# Minibinder edits against RNF25

The target was the E3 ubiquitin-protein ligase RNF25.

Target sequence: MKPDRSSPWEVYITLHPATAEDQDSQYVCFTLVLQVPAQYPNEVPQISIRNPRGLSDEQIHKISQALGHVAKAGLGTAMLYELIEKGKEILTDNNIPHGQCVICLYGFQENEAFTKTPCYHYFHCHCLARYIQHMERELQAQGQEQEQERHHAATKQVGPPDPAYI

Starting binder sequence: MSEEILEKVEKIGKKYNAEIIVLNDPASDGPEVLHIILYGMSPEERERVRRKIKKELRKILPPEKIRLVFLENLEEWFRENFEALLQ

This is the structural model for those sequences.
């Protein structure tokens, strides 16, 4: 079907770092939006970025500039694939989230172990481990405190809890 | 395409280790075209995954509004086929 020359085609693709077999290591992403004019490839596509995750405004601006340069260098030839590959390359080289660990409120460095939720909340692995360990100790202390209160309140010995109640 | 639908499409892509490209001609009432690139699969696994992806996408978008194109190579698609979609 021939397109309406006054209305450019739109291409949407969400880009991730090149760690496709390890999706849990893809800490940053954005959706690349390309508006492809009728004169493409003799006119560059309009490039925009949506839904960035883990990227600062400065990084988003630099990505837009880098993609613009690739498009201009490719004038006269099909270059949409090169734009997609460049976007993936930049994310791969900058796969450290711009943001803070939810627990300690400090940022992330290249040599640190960190993880993310599917909704893009980030944690240092050691911070998450300490938080989980603290919660486990808190629950155990509550159980021990409740057990001691029962023994002090009663003159009769109470038998062990029935395991099936769990 | 709405942000909500794009997020659902991205989730499906991650679930099946597939890259999904949405192509939209806003001047046309024709269907949105989803190009789905499947990586690292045997022919048998590819066919099984193709059916599962088709089923899940049909829950999000009405069948008359989408067309699915399954691919093995993104670069080959852009070089050999994208120009035909523009004509």
């Amino acid at each position: 079907m021939k397109p309406d020359r006054s209305s450019p085609w739109e291409v949407y693709i969400t880009l991730h770092p090149a760690t496709a077999e390890d999706q849990d290591s893809q800490y940053v992403c954005f959706t690349l939006v390309l508006q492809v004019p009728a004169q493409y490839p003799n006119e560059v596509p309009q490039i925009s970025i949506r839904n960035p995750r883990g990227l600062s405004d400065e990084q988003i601006h630099k990505i837009s500039q880098a993609l613009g340069h690739v498009a201009k260098a490719g004038l006269g030839t099909a270059m949409l694939y090169e734009l997609i590959e460049k976007g993936k390359e930049i994310l791969t080289d900058n796969n450290i989230p711009h943001g803070q660990c939810v627990i300690c409120l400090y940022g992330f460095q290249e040599n640190e172990a960190f993880t993310k939720t599917p909704c893009y909340h980030y944690f240092h692995c050691h911070c998450l481990a300490r938080y989980i360990q603290h919660m486990e100790r808190e629950l155990q202390a509550q159980g021990q405190e409740q057990e001691q209160e029962r023994h002090h309140a009663a003159t009769k010995q109470v038998g062990p809890p029935d395991p099936a109640y769990i | 395409m709405s942000e909500e639908i794009l997020e659902k499409v991205e989730k499906i892509g991650k679930k099946y280790n597939a890259e999904i490209i949405v192509l939209n001609d806003p001047a046309s009432d024709g269907p949105e075209v989803l190009h789905i690139i499947l990586y690292g699969m045997s022919p048998e696994e590819r066919e099984r995954v193709r059916r599962k992806i088709k089923k899940e996408l049909r829950k999000i978008l009405p069948p008359e509004k989408i067309r699915l194109v399954f691919l093995e190579n993104l670069e080959e698609w852009f070089r050999e086929n994208f120009e035909a979609l523009l004509q």

Every structure and outcome here reflects a computed view of the interface, not a laboratory measurement.

1. The modeled complex suggested that V22K with D25Y greatly loosened binding relative to the starting design, the initial template. In the binder's first strand, Val22 had packed against target Tyr12 and shared a backbone hydrogen bond with it, while Asp25 had rested on target Trp9. The mutant could not be placed reliably on the target. Added charge or bulk may have disturbed the strand pairing, but neither edit was tested alone.

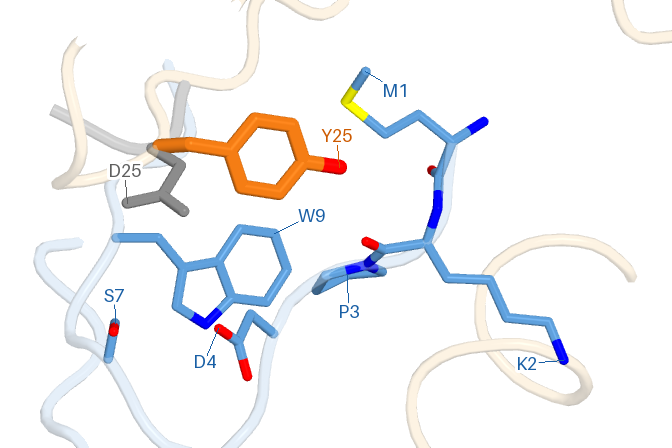
D25Y near target Asp4, Ser7 and Trp9, with the old side chain gray, the new one orange and target residues blue. Only one of the repeated predictions is pictured each time, with dashes for its possible hydrogen bonds; some don't hold up in repeat predictions, and the text doesn't count them.

2. With E10K and E83N, predicted binding deteriorated sharply. Glu10, in the binder's first helix, had lain against target Thr14 and hydrogen-bonded to target His16, whereas Glu83, in its third helix, had only grazed target Tyr40. No dependable arrangement emerged. Lysine cannot accept a hydrogen bond as glutamate does, which offered one possible explanation, although E83N could have contributed.

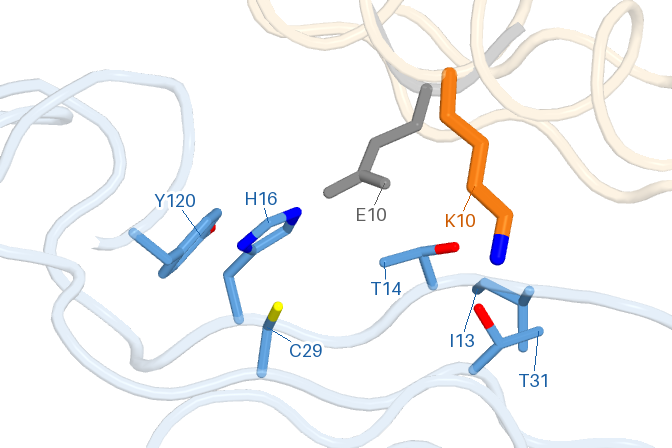
E10K, overlaid on the template's pose, near target Thr14 and His16.

3. Mutant L61V had higher predicted affinity and became the template. Neither leucine nor valine at this binder loop position kept contact with the target. Elsewhere, binder Met1 gained packing against target Tyr12, binder Pro26 met target Trp9, and binder Arg79 formed a salt bridge with target Glu82. The smaller side chain may have adjusted the binder's fold, though no direct contact explained the gain.

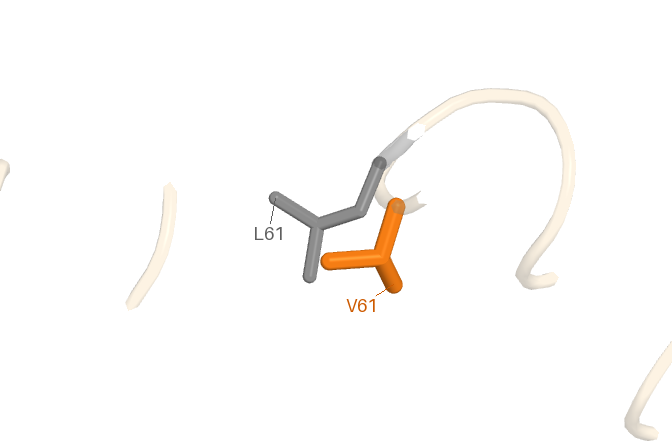
L61V, with no target residue close enough to be drawn.

4. For I20L with L74N, the predicted call was far worse. Ile20, in the binder's first strand, had just brushed target Tyr12 and Ile13, and Leu74, in its third helix, had leaned on target Tyr81. The mutant's position was uncertain. Polar asparagine would plausibly cover an aromatic ring less well than leucine, and leucine favors strands less than isoleucine does, so either edit could have been responsible.

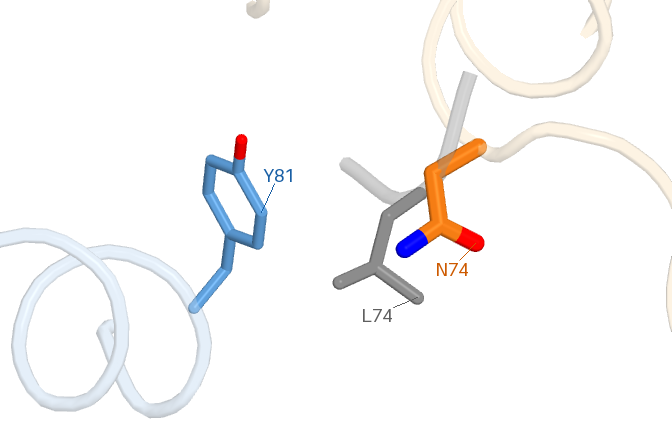
L74N, overlaid on the template's pose, beside target Tyr81.

5. I21R with L74H was predicted to destabilize the complex severely. Binder Ile21 had made a nonpolar contact from the first strand to target Ile13, while binder Leu74 had covered target Tyr81. No convincing complex resulted. Both mutants with a more polar residue at binder position 74 fared badly, consistent with a need for hydrophobic packing there, but each carried a second edit.

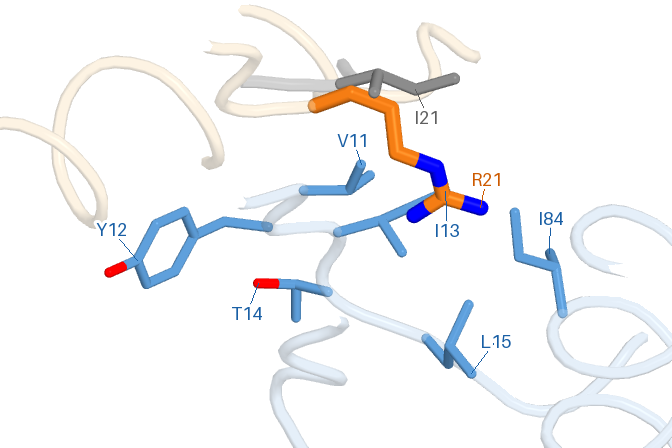
I21R, overlaid on the template's pose, near target Val11, Ile13 and Ile84.

6. When P26E was introduced, the computed verdict was a large impairment. Pro26, in the loop after the binder's first strand, had nestled against target Ser7, Pro8 and Trp9. With glutamate, the binder had no well-defined placement. The proline ring probably supplied both a compact nonpolar surface and a rigid backbone, neither of which a flexible, charged residue would preserve.

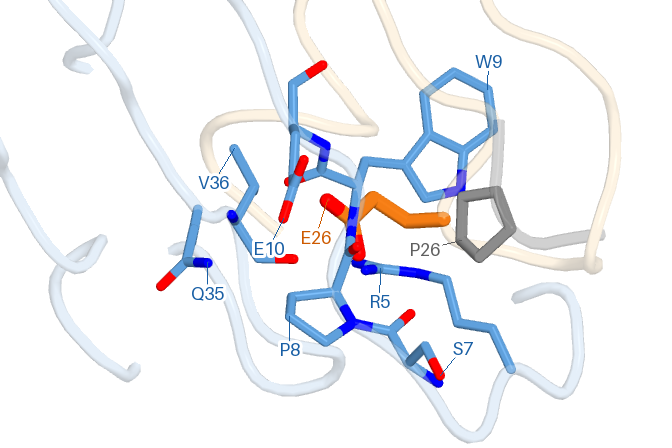
P26E, overlaid on the template's pose, near target Ser7, Pro8 and Trp9.

7. The modeled complex suggested that M1L with E19D left binding about the same, so the template was kept. At the binder's N terminus, leucine packed against target Tyr12 as methionine had. In the binder's first strand, the shorter Asp19 lost glutamate's salt bridge to target Lys88 and only skimmed target His16. That bridge appeared dispensable, unless the leucine offset its loss.

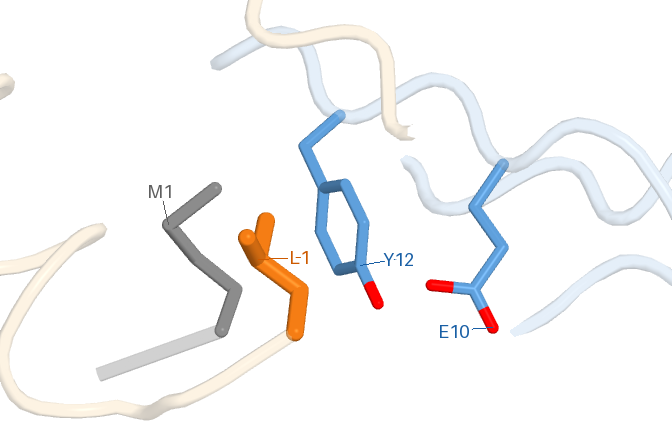
M1L beside target Glu10 and Tyr12.

8. With L23N, predicted binding deteriorated greatly. Leu23, in the binder's first strand, had sat against target Trp9, and the mutant could not be positioned with confidence. Asparagine is close to leucine in size but carries a polar amide, which suggested that this site beside the tryptophan ring needed a hydrophobic side chain.

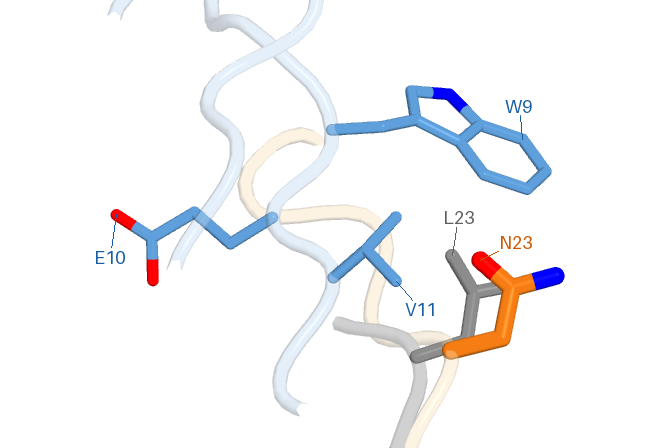
L23N, overlaid on the template's pose, near target Trp9 and Val11.

9. Mutant E83R had similar predicted affinity and was not carried forward. In the template, binder Glu83 had hydrogen-bonded to target Tyr40 and the backbone of target Leu80, and packed against target Ala78 and Leu80. Arginine made only glancing contact with target Pro41 and Ala78, while binder Asp25 gained a salt bridge to target Arg5. Either the glutamate's contacts mattered little or the new bridge compensated.

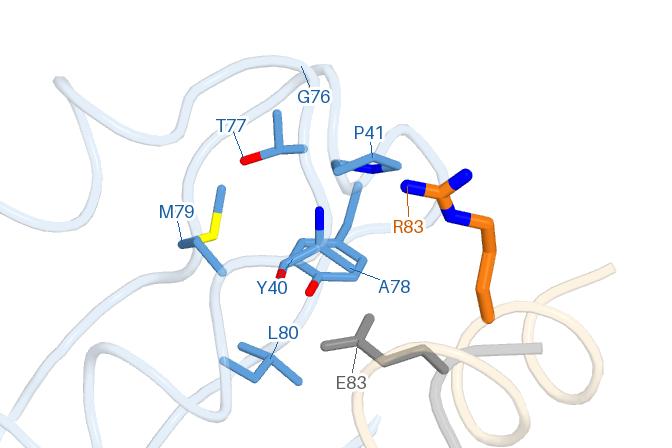
E83R near target Tyr40, Pro41, Ala78 and Leu80.

10. For L23P, the predicted call was far worse. The edit removed the binder leucine that had contacted target Trp9, and no reliable binding mode was found. Proline lacks a backbone amide hydrogen and fits strands poorly. It probably also distorted the neighboring binder residues Val22 and Asn24, whose backbones had paired with target Tyr12 and Glu10.

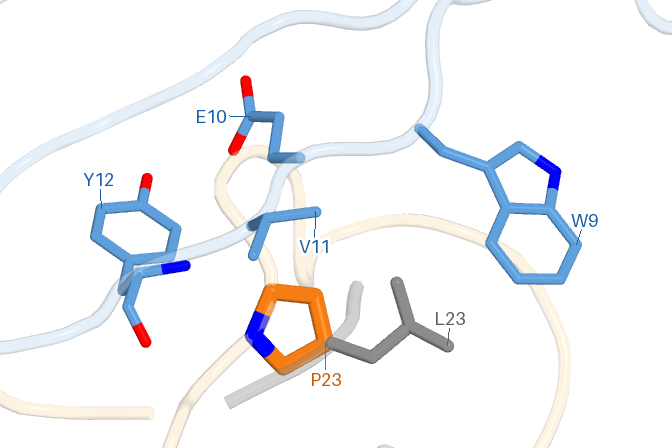
L23P, overlaid on the template's pose, near target Trp9, Glu10, Val11 and Tyr12.

11. K14R with A27P was predicted to stabilize the complex, and both edits entered the template. Lys14, in the binder's first helix, had scarcely reached target His16, Gln23 and Tyr120. Arginine hydrogen-bonded to target His16 and Gln26, packed against target His16 and Gln23, and made a backbone hydrogen bond to the latter. In the binder's loop, Pro27 brushed target Arg5, where alanine had made no lasting contact. Binder Ser2 and Glu3 replaced binder Met1 against target Tyr12, and binder Leu6 met target Ile13. Arginine's flat head, with several hydrogen-bond donors, seemed suited to the polar patch, but loop stiffening by proline may also have helped.

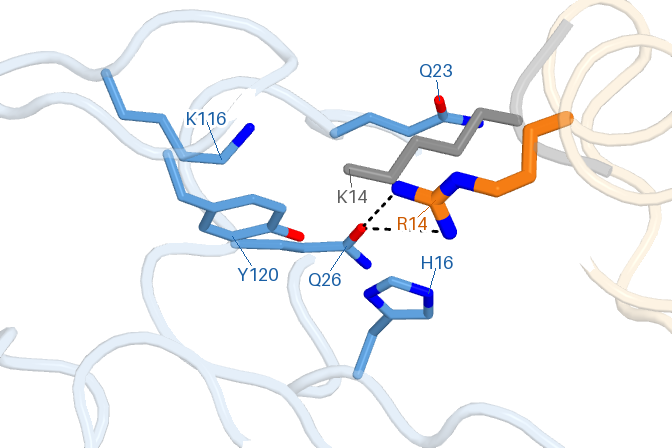
K14R near target His16, Gln23 and Gln26.

12. When D25E was introduced, the computed verdict was improvement, and this mutant became the template. Binder Asp25 had formed a salt bridge with target Arg5 and rested on target Trp9. Glutamate lost the bridge but kept the packing, and His35, in the binder's second strand, joined it against the tryptophan. The extra methylene may have allowed a better fit around that ring, outweighing the lost charge pair.

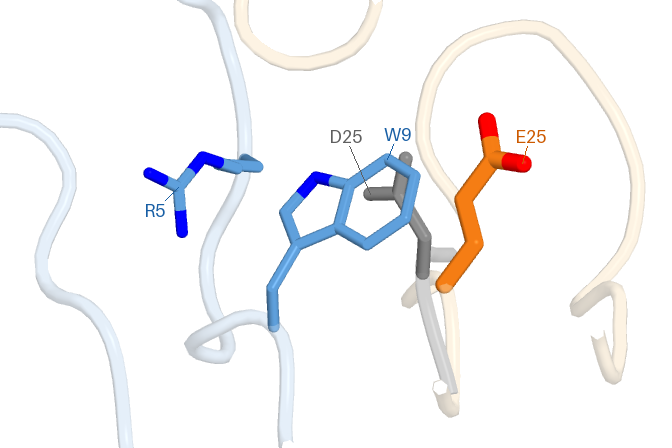
D25E beside target Arg5 and Trp9.

13. The modeled complex suggested that E25R with L85E loosened binding. Binder Arg25 kept the contact with target Trp9, lay against target Arg5 and hydrogen-bonded to the backbone of target Ser7. In the binder's third helix, Leu85 had also covered target Trp9, but glutamate made no steady contact. Binder Pro26 lost its packing with target Ser7 and Trp9, and binder Leu86 left target Tyr40. Reduced nonpolar cover or the meeting of two arginines could have explained the decline.

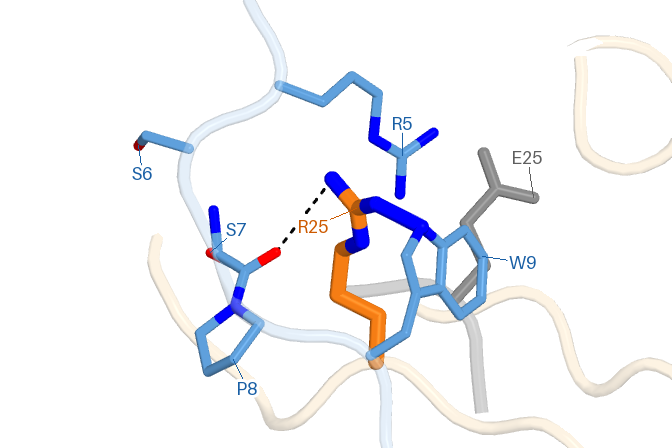
E25R near target Arg5, Ser7 and Trp9.

14. With R14L, predicted binding deteriorated steeply. Binder Arg14 had hydrogen-bonded to target His16, Gln23 and Gln26, whereas leucine held no contact and the binder shifted. Binder Ser2 and Glu3 came off target Tyr12, and binder Leu6 off target Ile13. New packing by binder Met1, Asn17 and Phe82 against target Tyr12, Gln23 and Val11, respectively, did not compensate. This single edit suggested that arginine's polar contacts helped anchor the first helix.

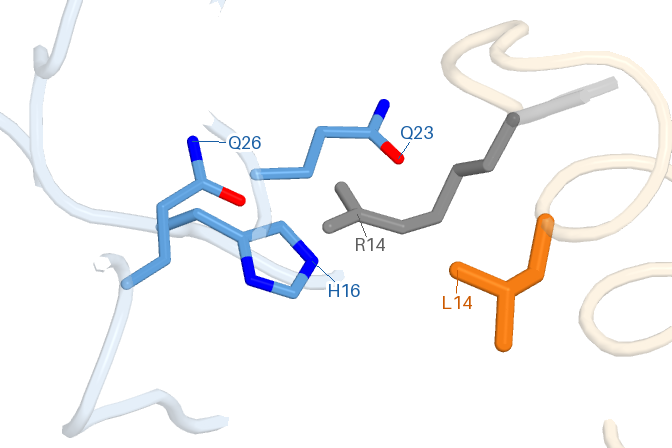
R14L near target His16, Gln23 and Gln26.

15. Mutant L85I had predicted affinity similar to the template's and was not kept. Isoleucine lay against target Trp9 as leucine had. Binder Phe82 gained contact with target Val11, and binder Glu83 gained packing and a hydrogen bond with target Tyr40, without evident benefit. Hydrophobic character seemed more important here than the side chain's branching.

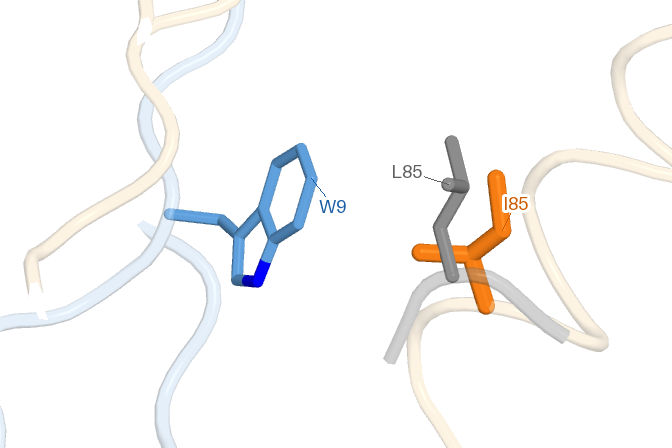
L85I beside target Trp9.

16. For L23I, the predicted call was no appreciable difference, and the template stood. Both side chains packed against target Trp9 and Val11, although binder His35 lost its contact with the tryptophan. Alongside the asparagine and proline mutants, this suggested that binder position 23 needed a hydrophobic residue compatible with a strand.

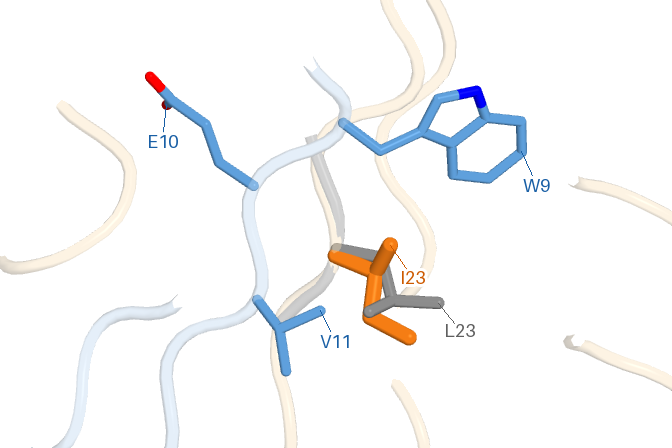
L23I near target Trp9, Glu10 and Val11.

The best design carried L61V, K14R, A27P and D25E, and was predicted to bind far better than the starting design, with a confidently modeled interface.

Final binder sequence: MSEEILEKVEKIGRKYNAEIIVLNEPPSDGPEVLHIILYGMSPEERERVRRKIKKELRKIVPPEKIRLVFLENLEEWFRENFEALLQ

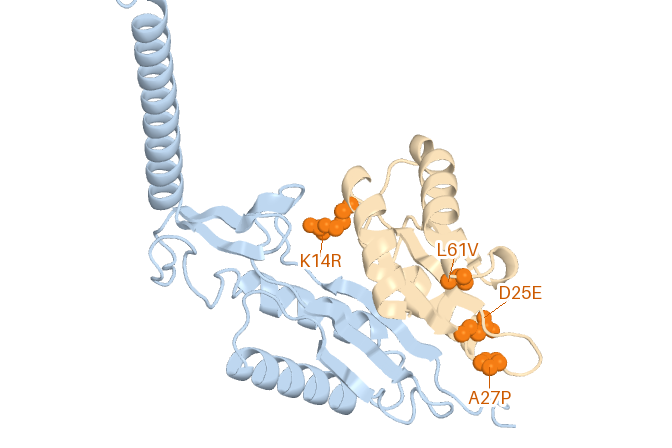
The final complex, with the target pale blue, the binder pale orange and side chains that differ from the start as orange spheres.

Overall, the predictions favored a binder strand paired through the backbones of Val22 and Asn24 with target Tyr12 and Glu10, and close packing around target Trp9. On the binder, that meant leucine or isoleucine at 23 and 85, proline at 26, and glutamate over aspartate at 25. They also favored arginine at binder position 14, facing target His16, Gln23 and Gln26, and valine at 61, away from the interface. Binder Leu74, Phe78 and Phe82 covered the patch formed by target Leu80, Tyr81 and Ile84, although the phenylalanines were never edited. Binder positions 1, 19 and 83 tolerated the substitutions tried.

The predictions disfavored asparagine or proline at binder position 23, glutamate at 26 and leucine at 14. Polar or charged replacements at 21, 22, 74 and 85, tyrosine or arginine at 25, and charge reversal at 10 also looked unfavorable, but that evidence came only from paired edits.